# Designing a minibinder against a SUF system Fe-S cluster assembly regulator

The target is a SUF system iron-sulfur cluster assembly regulator from an unclassified bacterium, possibly just one domain of it.

Target sequence: MGKIGFFTDWWFFVPPVFPRIPGLRGDPMFRITKAEEQAVRLTMRLASAGGQQTLADLAAAEQLPAPTVAKLLGLLRKGQVVSAVRGRNGGYVLADAPARISTGMIVRSVSNDPTPGLPCGDTDQQSCPRNSDCGLRAVWQHLEARLTEVLNNTSVADLLQKEAQAAAYLQIQWPIGGE

Starting binder: QEELIRQLQWRLYYLQEDIEGYEAYAELNPYGPDEEPGPEQALMANGRPEAQRMYRETKKLLEEALAAQ

Folding the sequences together gives this model.
């Protein structure tokens, strides 16, 4: 991986991928964004490693550009999900045990809009003419609370356990011995 | 023409994201004036000006495409 080739060659050969950007497409209301998914996967990798990982380790494992991973790690550090180990041999570790880091913490750390996509239940002045009395608004607020509850009650440790259980159930193994 | 403009707008978005990533890396991994940067620190420091250059070039292309519309 060369200095300039690392940056330039990667960029021109990557096909356009449309991240979740407001107004670009009609997404399902409860769809996780690409950045949120990537942040969860990075956190799970740090948890699985049980120790320090470099930027390069994480970028290679997730097949992501280094600056993309660096931005996500910066957000995750501000959200107290990860810690940086300083120095030329530094890297990244989880800020806490996997059982104490919730999926909700991760999503909030990287989300631009923590409550996207709820119709009329979140607006106060221009999207719903029956703002205060709308029973539909009450239903959507309840659904949002349920989603938040699920995310806050699902730890990184829970995600790793569910991943291991799914692999065992489907008998997913690498053809070359899973190494 | 409209597809080209859309692609250029997406490329500017991703380049801006890259620039922010390089800046975030520098905040996470500082080194002092008397410290020799590690190989990763040096690589990331070189990446930012290249991303900024590509951003300016892509913005110029977008401006030209919009003017030809």
């Amino acid at each position: 991986m060369g200095k300039i080739g690392f940056f330039t060659d990667w960029w021109f050969f990557v096909p356009p991928v449309f991240p979740r950007i407001p107004g670009l497409r009609g997404d399902p209301m409860f769809r996780i964004t690409k950045a949120e998914e990537q942040a969860v996967r990075l956190t799970m990798r740090l948890a699985s490693a049980g120790g320090q990982q470099t930027l390069a380790d994480l970028a290679a494992a997730e097949q992501l550009p280094a600056p993309t991973v660096a931005k996500l790690l910066g957000l995750l550090r501000k959200g107290q999900v990860v810690s940086a180990v300083r120095g030329r041999n530094g890297g990244y570790v989880l800020a806490d045990a996997p059982a104490r880091i919730s999926t909700g913490m991760i999503v909030r750390s990287v989300s631009n809009d923590p409550t996207p996509g709820l119709p009329c239940g979140d607006t106060d002045q221009q999207s719903c003419p029956r703002n205060s009395d709308c029973g539909l608004r009450a239903v959507w607020q309840h659904l949002e609370a349920r989603l938040t509850e699920v995310l806050n009650n699902t730890s990184v440790a829970d995600l790793l356990q569910k991943e291991a259980q799914a692999a065992a159930y489907l008998q997913i193994q690498w053809p070359i011995g899973g190494e | 023409q409209e597809e080209l403009i859309r692609q250029l707008q997406w490329r500017l978005y991703y380049l801006q994201e890259d620039i922010e990533g390089y800046e975030a890396y520098a905040e996470l991994n500082p080194y002092g004036p008397d410290e020799e940067p590690g190989p990763e620190q040096a690589l990331m420091a070189n990446g930012r000006p290249e991303a900024q250059r590509m951003y300016r070039e892509t913005k110029k292309l977008l401006e030209e495409a919009l003017a030809a519309q």

The site centers on target helices carrying nonpolar Leu55, Ala66 and Pro67 and positively charged Lys71 and Arg77, with Tyr92 on a neighboring strand. The 69-residue binder meets it with two helices and the loop between them. All structures and outcomes here are computed; none comes from an assay.

Each step mutates the baseline, the best binder so far.

## Step 1: arginine 11 to lysine, leucine 28 to aspartate, leucine 43 to valine

On the binder's first helix, Arg11 rests on target Trp11, and Leu28 on target Leu73, Gly74, Arg77 and Tyr92. Leu43, on the second, has no steady contact. Do these mutations loosen the binder's hold?

Result: No, the predicted hold becomes far firmer, and this is the new baseline.

Asp28 forms a salt bridge with target Arg77 and a hydrogen bond to Tyr92, while Lys11 and Val43 make no steady contact. The binder shifts, its Glu27 also pairing with Arg77 and its Met54 leaving target Phe7. Matching the arginine's charge plausibly helps, though no mutation is tested alone.

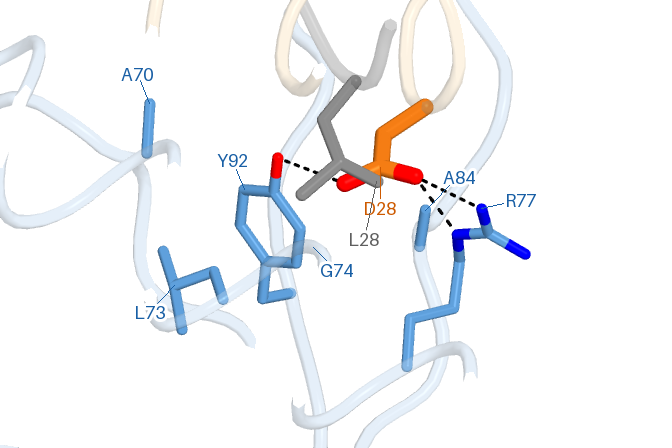
Leucine 28 to aspartate near target Arg77, Ala84 and Tyr92, with the old side chain gray, the new one orange and target residues blue. Here and below, any dashes link polar atoms that lie close in one sampled model; some don't hold up in repeat predictions, and the text doesn't count them.

## Step 2: glutamate 27 to isoleucine, asparagine 29 to aspartate

Binder Glu27 forms salt bridges with target Arg77 and Lys78, and Asn29, in the loop, hydrogen-bonds to target Tyr92. Would this pair count as affinity-maturing?

Result: No, predicted affinity erodes sharply.

Ile27 has no steady partner, and Asp29 only grazes target Arg86 and Gly87. Losing polar contacts at both positions may explain the drop.

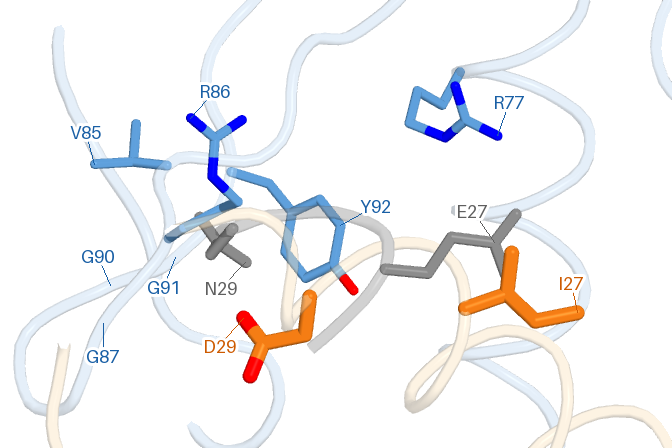
Asparagine 29 to aspartate and glutamate 27 to isoleucine, with target Arg77, Arg86 and Tyr92.

## Step 3: arginine 6 to tyrosine, glutamate 27 to lysine, glutamate 36 to phenylalanine

Binder Arg6 has no steady contact, Glu27 pairs with target Arg77 and Lys78, and loop residue Glu36 makes a backbone hydrogen bond to target Arg88. Does this set weaken binding?

Result: Yes, modelled binding is much weaker.

Lys27 puts positive charge beside Arg77 and Lys78, so repulsion is a likely contributor. Tyr6 finds no partner, Phe36 only brushes Arg88, and binder Asp28 loses its hydrogen bond to target Tyr92.

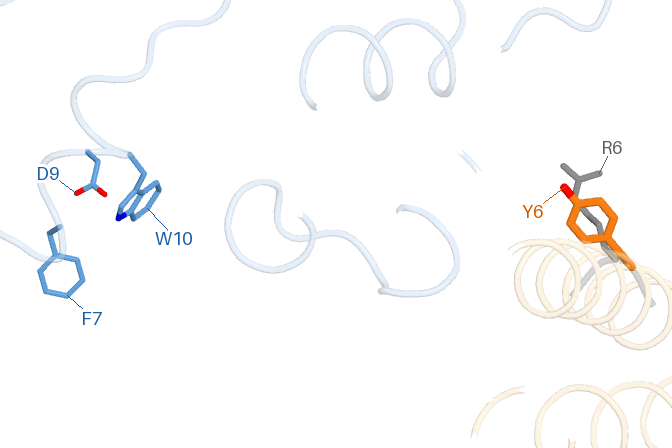
Arginine 6 to tyrosine, with target Phe7, Asp9 and Trp10.

## Step 4: tryptophan 10 to phenylalanine, glutamate 27 to tryptophan

Binder Trp10 has no steady contact in this baseline, while Glu27 pairs with target Arg77 and Lys78. Is the hold reduced?

Result: No, the computed hold is about the same, and the baseline stays.

Phe10 also lacks a partner, and Trp27 lies against Arg77. Aromatic rings often pack well on arginine, which may offset the lost salt bridges.

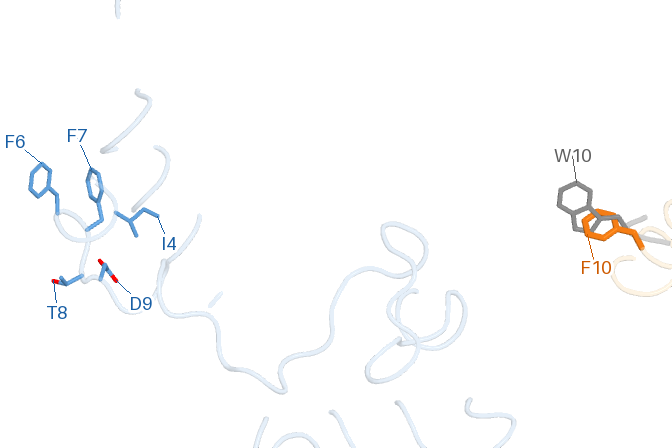
Tryptophan 10 to phenylalanine, with target Ile4, Phe6 and Phe7.

## Step 5: tyrosine 13 to tryptophan, asparagine 29 to tyrosine, glutamate 40 to phenylalanine

Binder Tyr13 has no steady contact, and Asn29 bonds to target Tyr92. Glu40, on the second helix, rests on target Leu55 and hydrogen-bonds to the Ala56 backbone. Do these aromatics mature affinity?

Result: No, expected affinity falls steeply.

Trp13 grazes target Pro19, while Tyr29 meets target Gly90 and bonds to the Gly91 backbone. Phe40 covers Leu55, Ala56 and Ala66 but cannot keep glutamate's hydrogen bond, possibly a poor trade.

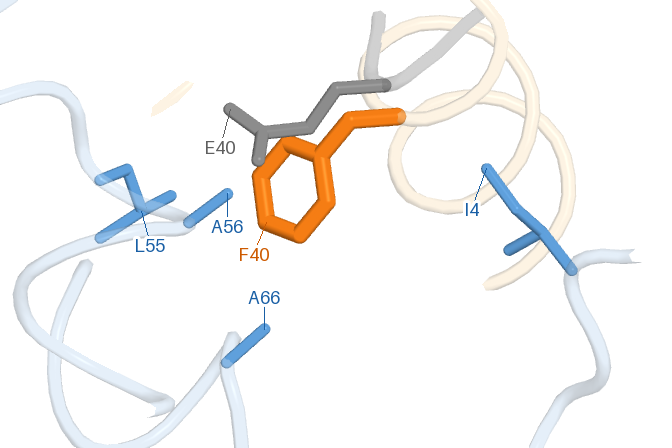
Glutamate 40 to phenylalanine near target Leu55, Ala56 and Ala66, with the old binder laid onto the new pose.

## Step 6: proline 37 to valine, glutamate 40 to isoleucine

Pro37, in the binder's loop, brushes target Arg88, and Glu40 contacts target Leu55 and the Ala56 backbone. Does this pair weaken binding?

Result: Yes, predicted binding is weaker.

Val37 has no steady contact, and Ile40 sits against target Thr54, Leu55, Ala56 and Asn89. Binder Tyr25 and Pro39 also reach Asn89, but Glu36 loses its bond to Arg88. Again, added packing seems not to repay lost hydrogen bonds.

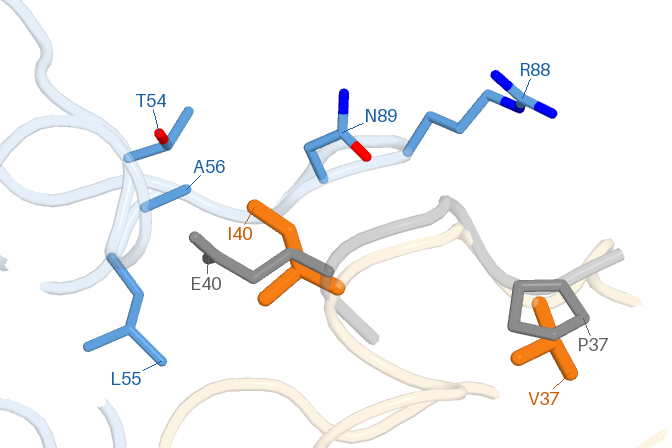
Glutamate 40 to isoleucine and proline 37 to valine, with target Leu55, Ala56, Arg88 and Asn89.

## Step 7: arginine 6 to glutamate, asparagine 29 to aspartate, proline 30 to valine

Binder Arg6 lacks a steady partner, Asn29 bonds to target Tyr92, and Pro30 grazes target Arg86. Does the hold suffer?

Result: Yes, the modelled hold is greatly reduced.

Glu6 remains unpaired, but Asp29 gains a salt bridge and a backbone hydrogen bond with Arg86. Val30 bonds backbone to backbone with target Gly87 and rests on Gly90 and Tyr92. These gains leave the drop unexplained, although binder Glu36 loses its bond to target Arg88, and removing proline may loosen the loop.

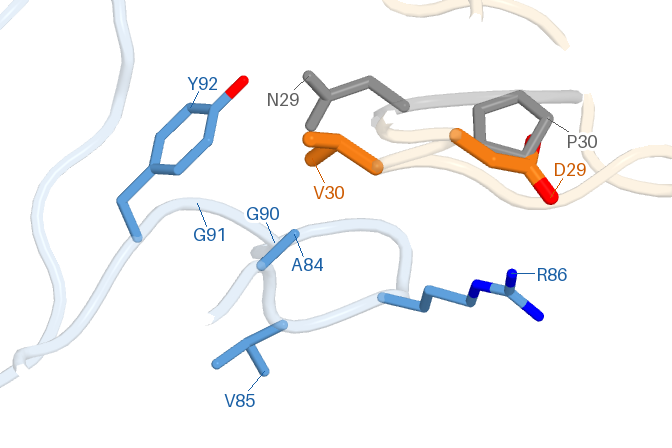
Proline 30 to valine and asparagine 29 to aspartate near target Arg86, Gly90 and Tyr92, with the old binder laid onto the new pose.

## Step 8: glutamate 20 to valine, tyrosine 22 to phenylalanine, alanine 24 to glutamine

Along the binder's first helix, Glu20 forms a salt bridge with target Lys71, Tyr22 rests on target Pro67, and Ala24 skims target Ala70, Lys71 and Gly74. Is this an affinity-maturing change?

Result: No, computed affinity declines.

Phe22 keeps Pro67 and adds target Phe7, while Gln24 meets Gly74 and hydrogen-bonds to target Lys78. Val20 still touches Lys71 but cannot pair with its charge, a plausible cost.

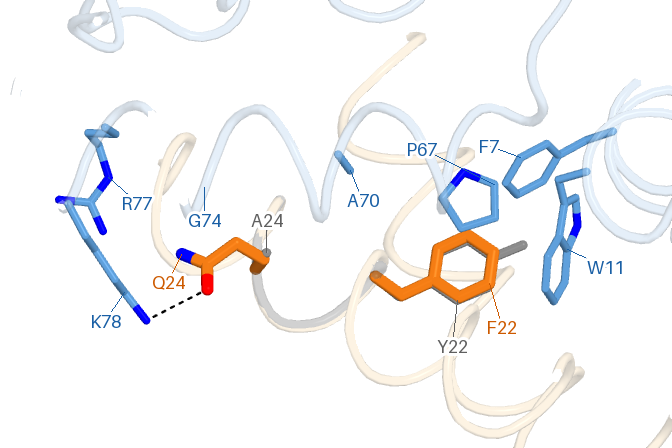
Alanine 24 to glutamine and tyrosine 22 to phenylalanine near target Phe7, Pro67, Gly74 and Lys78, with the old binder laid onto the new pose.

## Step 9: aspartate 18 to glutamate, proline 39 to leucine

Binder Asp18 touches target Pro67 and pairs with target Lys3, while Pro39 brushes target Arg88. Is binding weakened?

Result: No, predicted binding looks unaffected, and the baseline stays.

Glu18 keeps Pro67 but drops Lys3, and Leu39 has no steady contact. The Lys3 salt bridge appears dispensable.

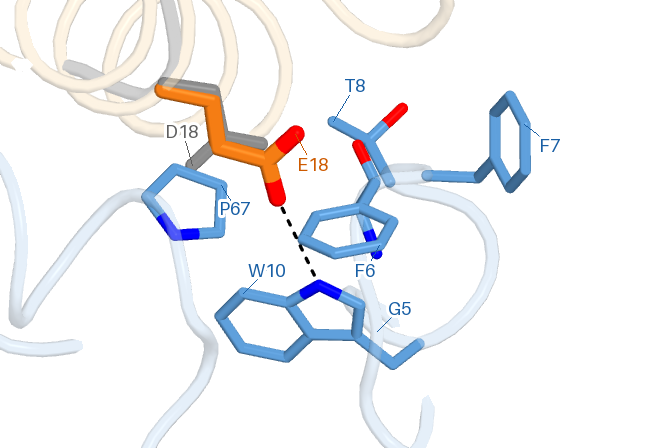
Aspartate 18 to glutamate near target Phe7 and Pro67, with the old binder laid onto the new pose.

## Step 10: alanine 24 to leucine, glutamate 27 to leucine

Binder Ala24 skims target Ala70, Lys71 and Gly74, and Glu27 pairs with target Arg77 and Lys78. Do the leucines reduce the hold?

Result: No, the expected hold is essentially unchanged, so neither is kept.

Leu24 settles against Lys71 and Gly74, and Leu27 has no steady contact. Either the new packing compensates, or Glu27's salt bridges contribute little.

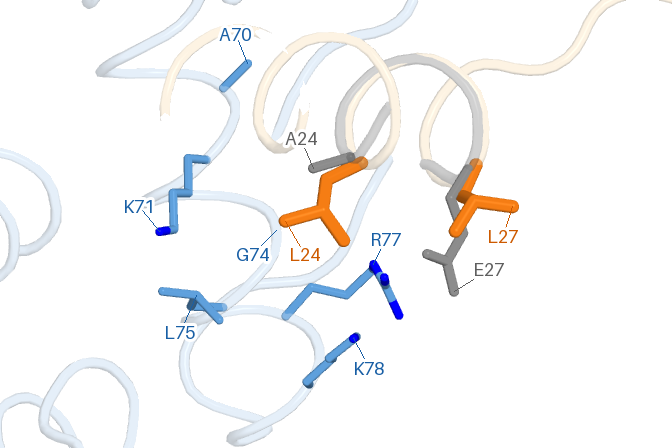
Alanine 24 to leucine and glutamate 27 to leucine, with target Lys71, Gly74, Arg77 and Lys78.

## Step 11: arginine 6 to leucine, glutamate 36 to arginine

Binder Arg6 has no steady contact, and Glu36 makes a backbone hydrogen bond to target Arg88. Does this pair mature affinity?

Result: No, predicted affinity stays flat, and the baseline stands.

Leu6 finds no partner, and Arg36 only grazes Arg88. Binder Gln41 now leans on that arginine, perhaps making up for the lost bond.

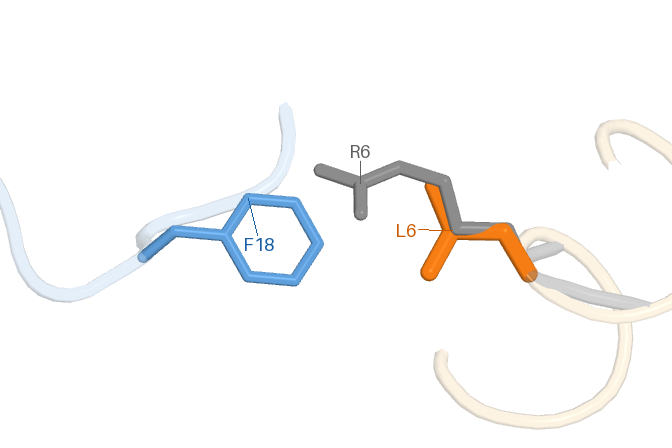
Arginine 6 to leucine near target Phe18, with the old binder laid onto the new pose.

## Step 12: tyrosine 14 to tryptophan, glutamate 17 to tryptophan, methionine 44 to tryptophan

Binder Tyr14 touches target Lys3, Glu17 forms a salt bridge with target Lys71, and Met44, on the second helix, rests on target Leu55 and Ala66. Do the tryptophans weaken binding?

Result: Yes, modelled binding is far weaker.

No reliable bound arrangement emerges, so the new contacts are unknown. Added bulk and the loss of a charge partner for Lys71 are both suspects.

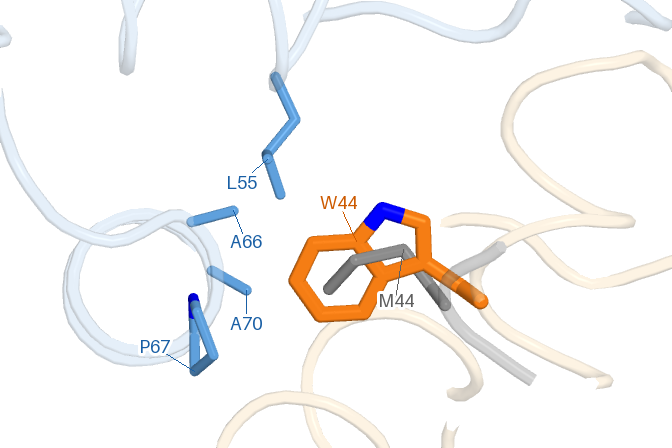
Methionine 44 to tryptophan, with target Leu55, Ala66, Pro67 and Ala70.

## Step 13: asparagine 29 to glutamine, glycine 38 to serine

In the binder's loop, Asn29 bonds to target Tyr92, and Gly38 brushes target Arg88. Do these mutations loosen the hold?

Result: No, the predicted hold becomes firmer, and this is the new baseline.

Gln29 hydrogen-bonds to the backbone of target Val85 and Gly91, and Ser38 rests against Arg88. As the binder shifts, its Glu27 gains a backbone hydrogen bond to target Arg86. Glutamine's longer reach may suit this target loop, but serine's share cannot be separated.

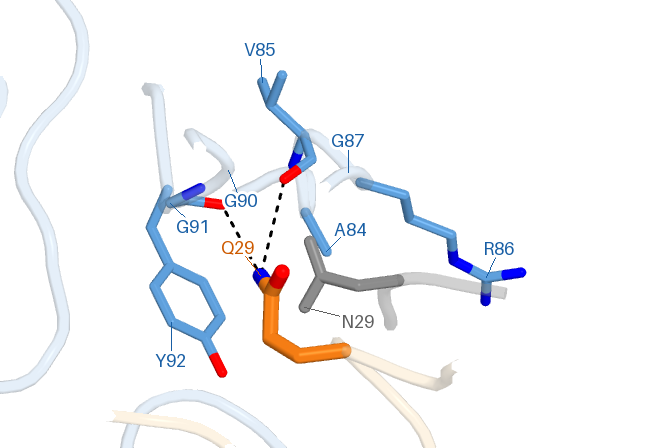
Asparagine 29 to glutamine, with target Val85, Arg86, Gly91 and Tyr92.

## Step 14: tyrosine 14 to methionine, methionine 44 to tryptophan

Binder Tyr14 now lies against target Trp11, and Met44 against target Leu55 and Ala66. Would this pair count as affinity-maturing?

Result: No, computed affinity erodes sharply.

Met14 has no steady contact, while Trp44 extends its packing to target Pro67 and Ala70. Binder Glu27 and Gln29 lose their bonds to target Arg86 and Val85, respectively. The large ring may push the binder out of position, though losing Tyr14 could also matter.

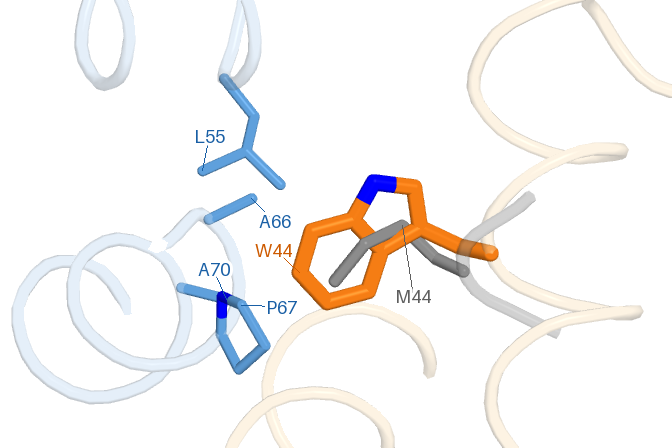
Methionine 44 to tryptophan beside target Leu55, Ala66, Pro67 and Ala70.

## Step 15: glutamine 7 to isoleucine, leucine 8 to aspartate, glycine 21 to leucine

On the binder's first helix, Gln7 touches target Phe12, Leu8 has no steady contact, and Gly21 skims target Pro67, Ala70 and Lys71. Does this set weaken binding?

Result: Yes, predicted binding is much weaker.

The complex cannot be placed reliably. Leucine may not fit where glycine faces the target helix, and aspartate may destabilize the binder's own helix.

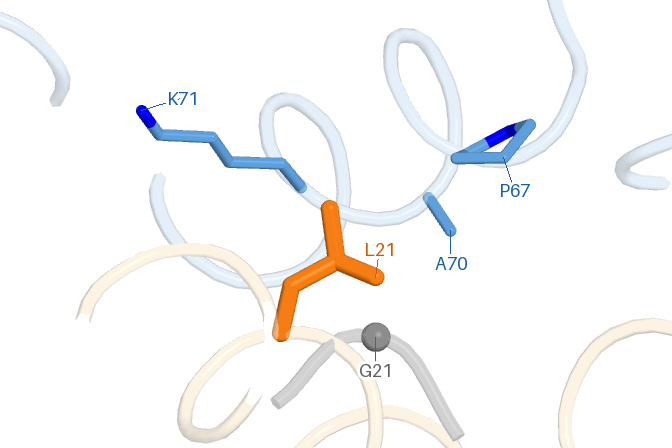
Glycine 21 to leucine, with target Pro67, Ala70 and Lys71.

## Step 16: lysine 11 to arginine, glycine 21 to phenylalanine, methionine 44 to alanine

Binder Lys11 grazes target Trp11, Gly21 skims target Pro67, Ala70 and Lys71, and Met44 covers target Leu55 and Ala66. Is the hold reduced?

Result: Yes, the modelled hold is far looser.

Again there is no dependable bound structure. Phe21 could crowd the target helix, while Ala44 is probably too short to replace methionine's packing.

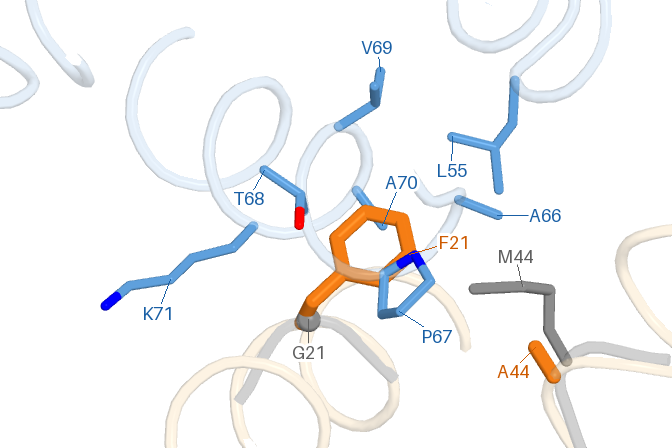
Glycine 21 to phenylalanine and methionine 44 to alanine near target Leu55, Ala66, Pro67 and Lys71, with the variant laid onto the earlier design's pose.

## The final design

The best design comes from step 13 and is predicted to bind far better than the start, with a well-defined modelled interface. It carries Lys11, Asp28 and Val43 from step 1, plus Gln29 and Ser38.

Final binder: QEELIRQLQWKLYYLQEDIEGYEAYAEDQPYGPDEEPSPEQAVMANGRPEAQRMYRETKKLLEEALAAQ

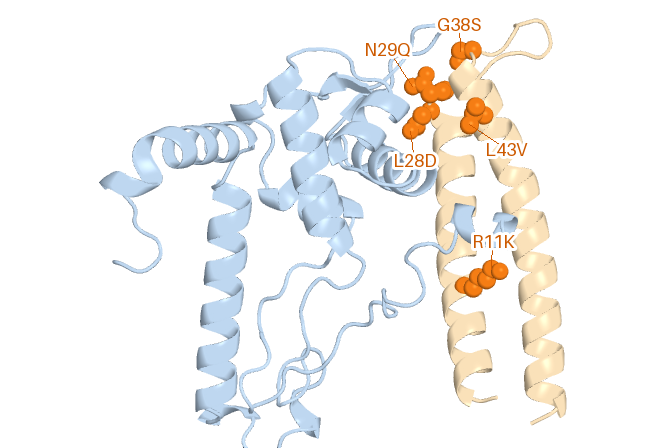
The whole final complex, with the target pale blue, the binder pale orange and side chains that differ from the start as orange spheres.

## What this target wants from a binder

The predictions favor acidic side chains facing the target's positive helix: binder Glu17 and Glu20 at Lys71, and Asp28 at Arg77, where it also bonds to Tyr92. Binder position 27 is more forgiving, accepting tryptophan or leucine alongside other mutations, though the variants with lysine or isoleucine fare badly.

In the binder's loop, they favor neutral, polar Gln29 reaching the target's Val85 and Gly91 backbone, with Ser38 against target Arg88. Around target Leu55, they favor binder Glu40, which bonds to the Ala56 backbone, and medium-sized, flexible Met44. Binder Tyr14, Tyr22 and Tyr25 add aromatic packing on target Trp11, Pro67 and Leu55, respectively.

The predictions disfavor designs with bulk at binder position 21, aspartate or tyrosine at 29, a nonpolar residue at 40, or tryptophan or alanine at 44. Because every step combines mutations, these preferences are inferences about individual positions.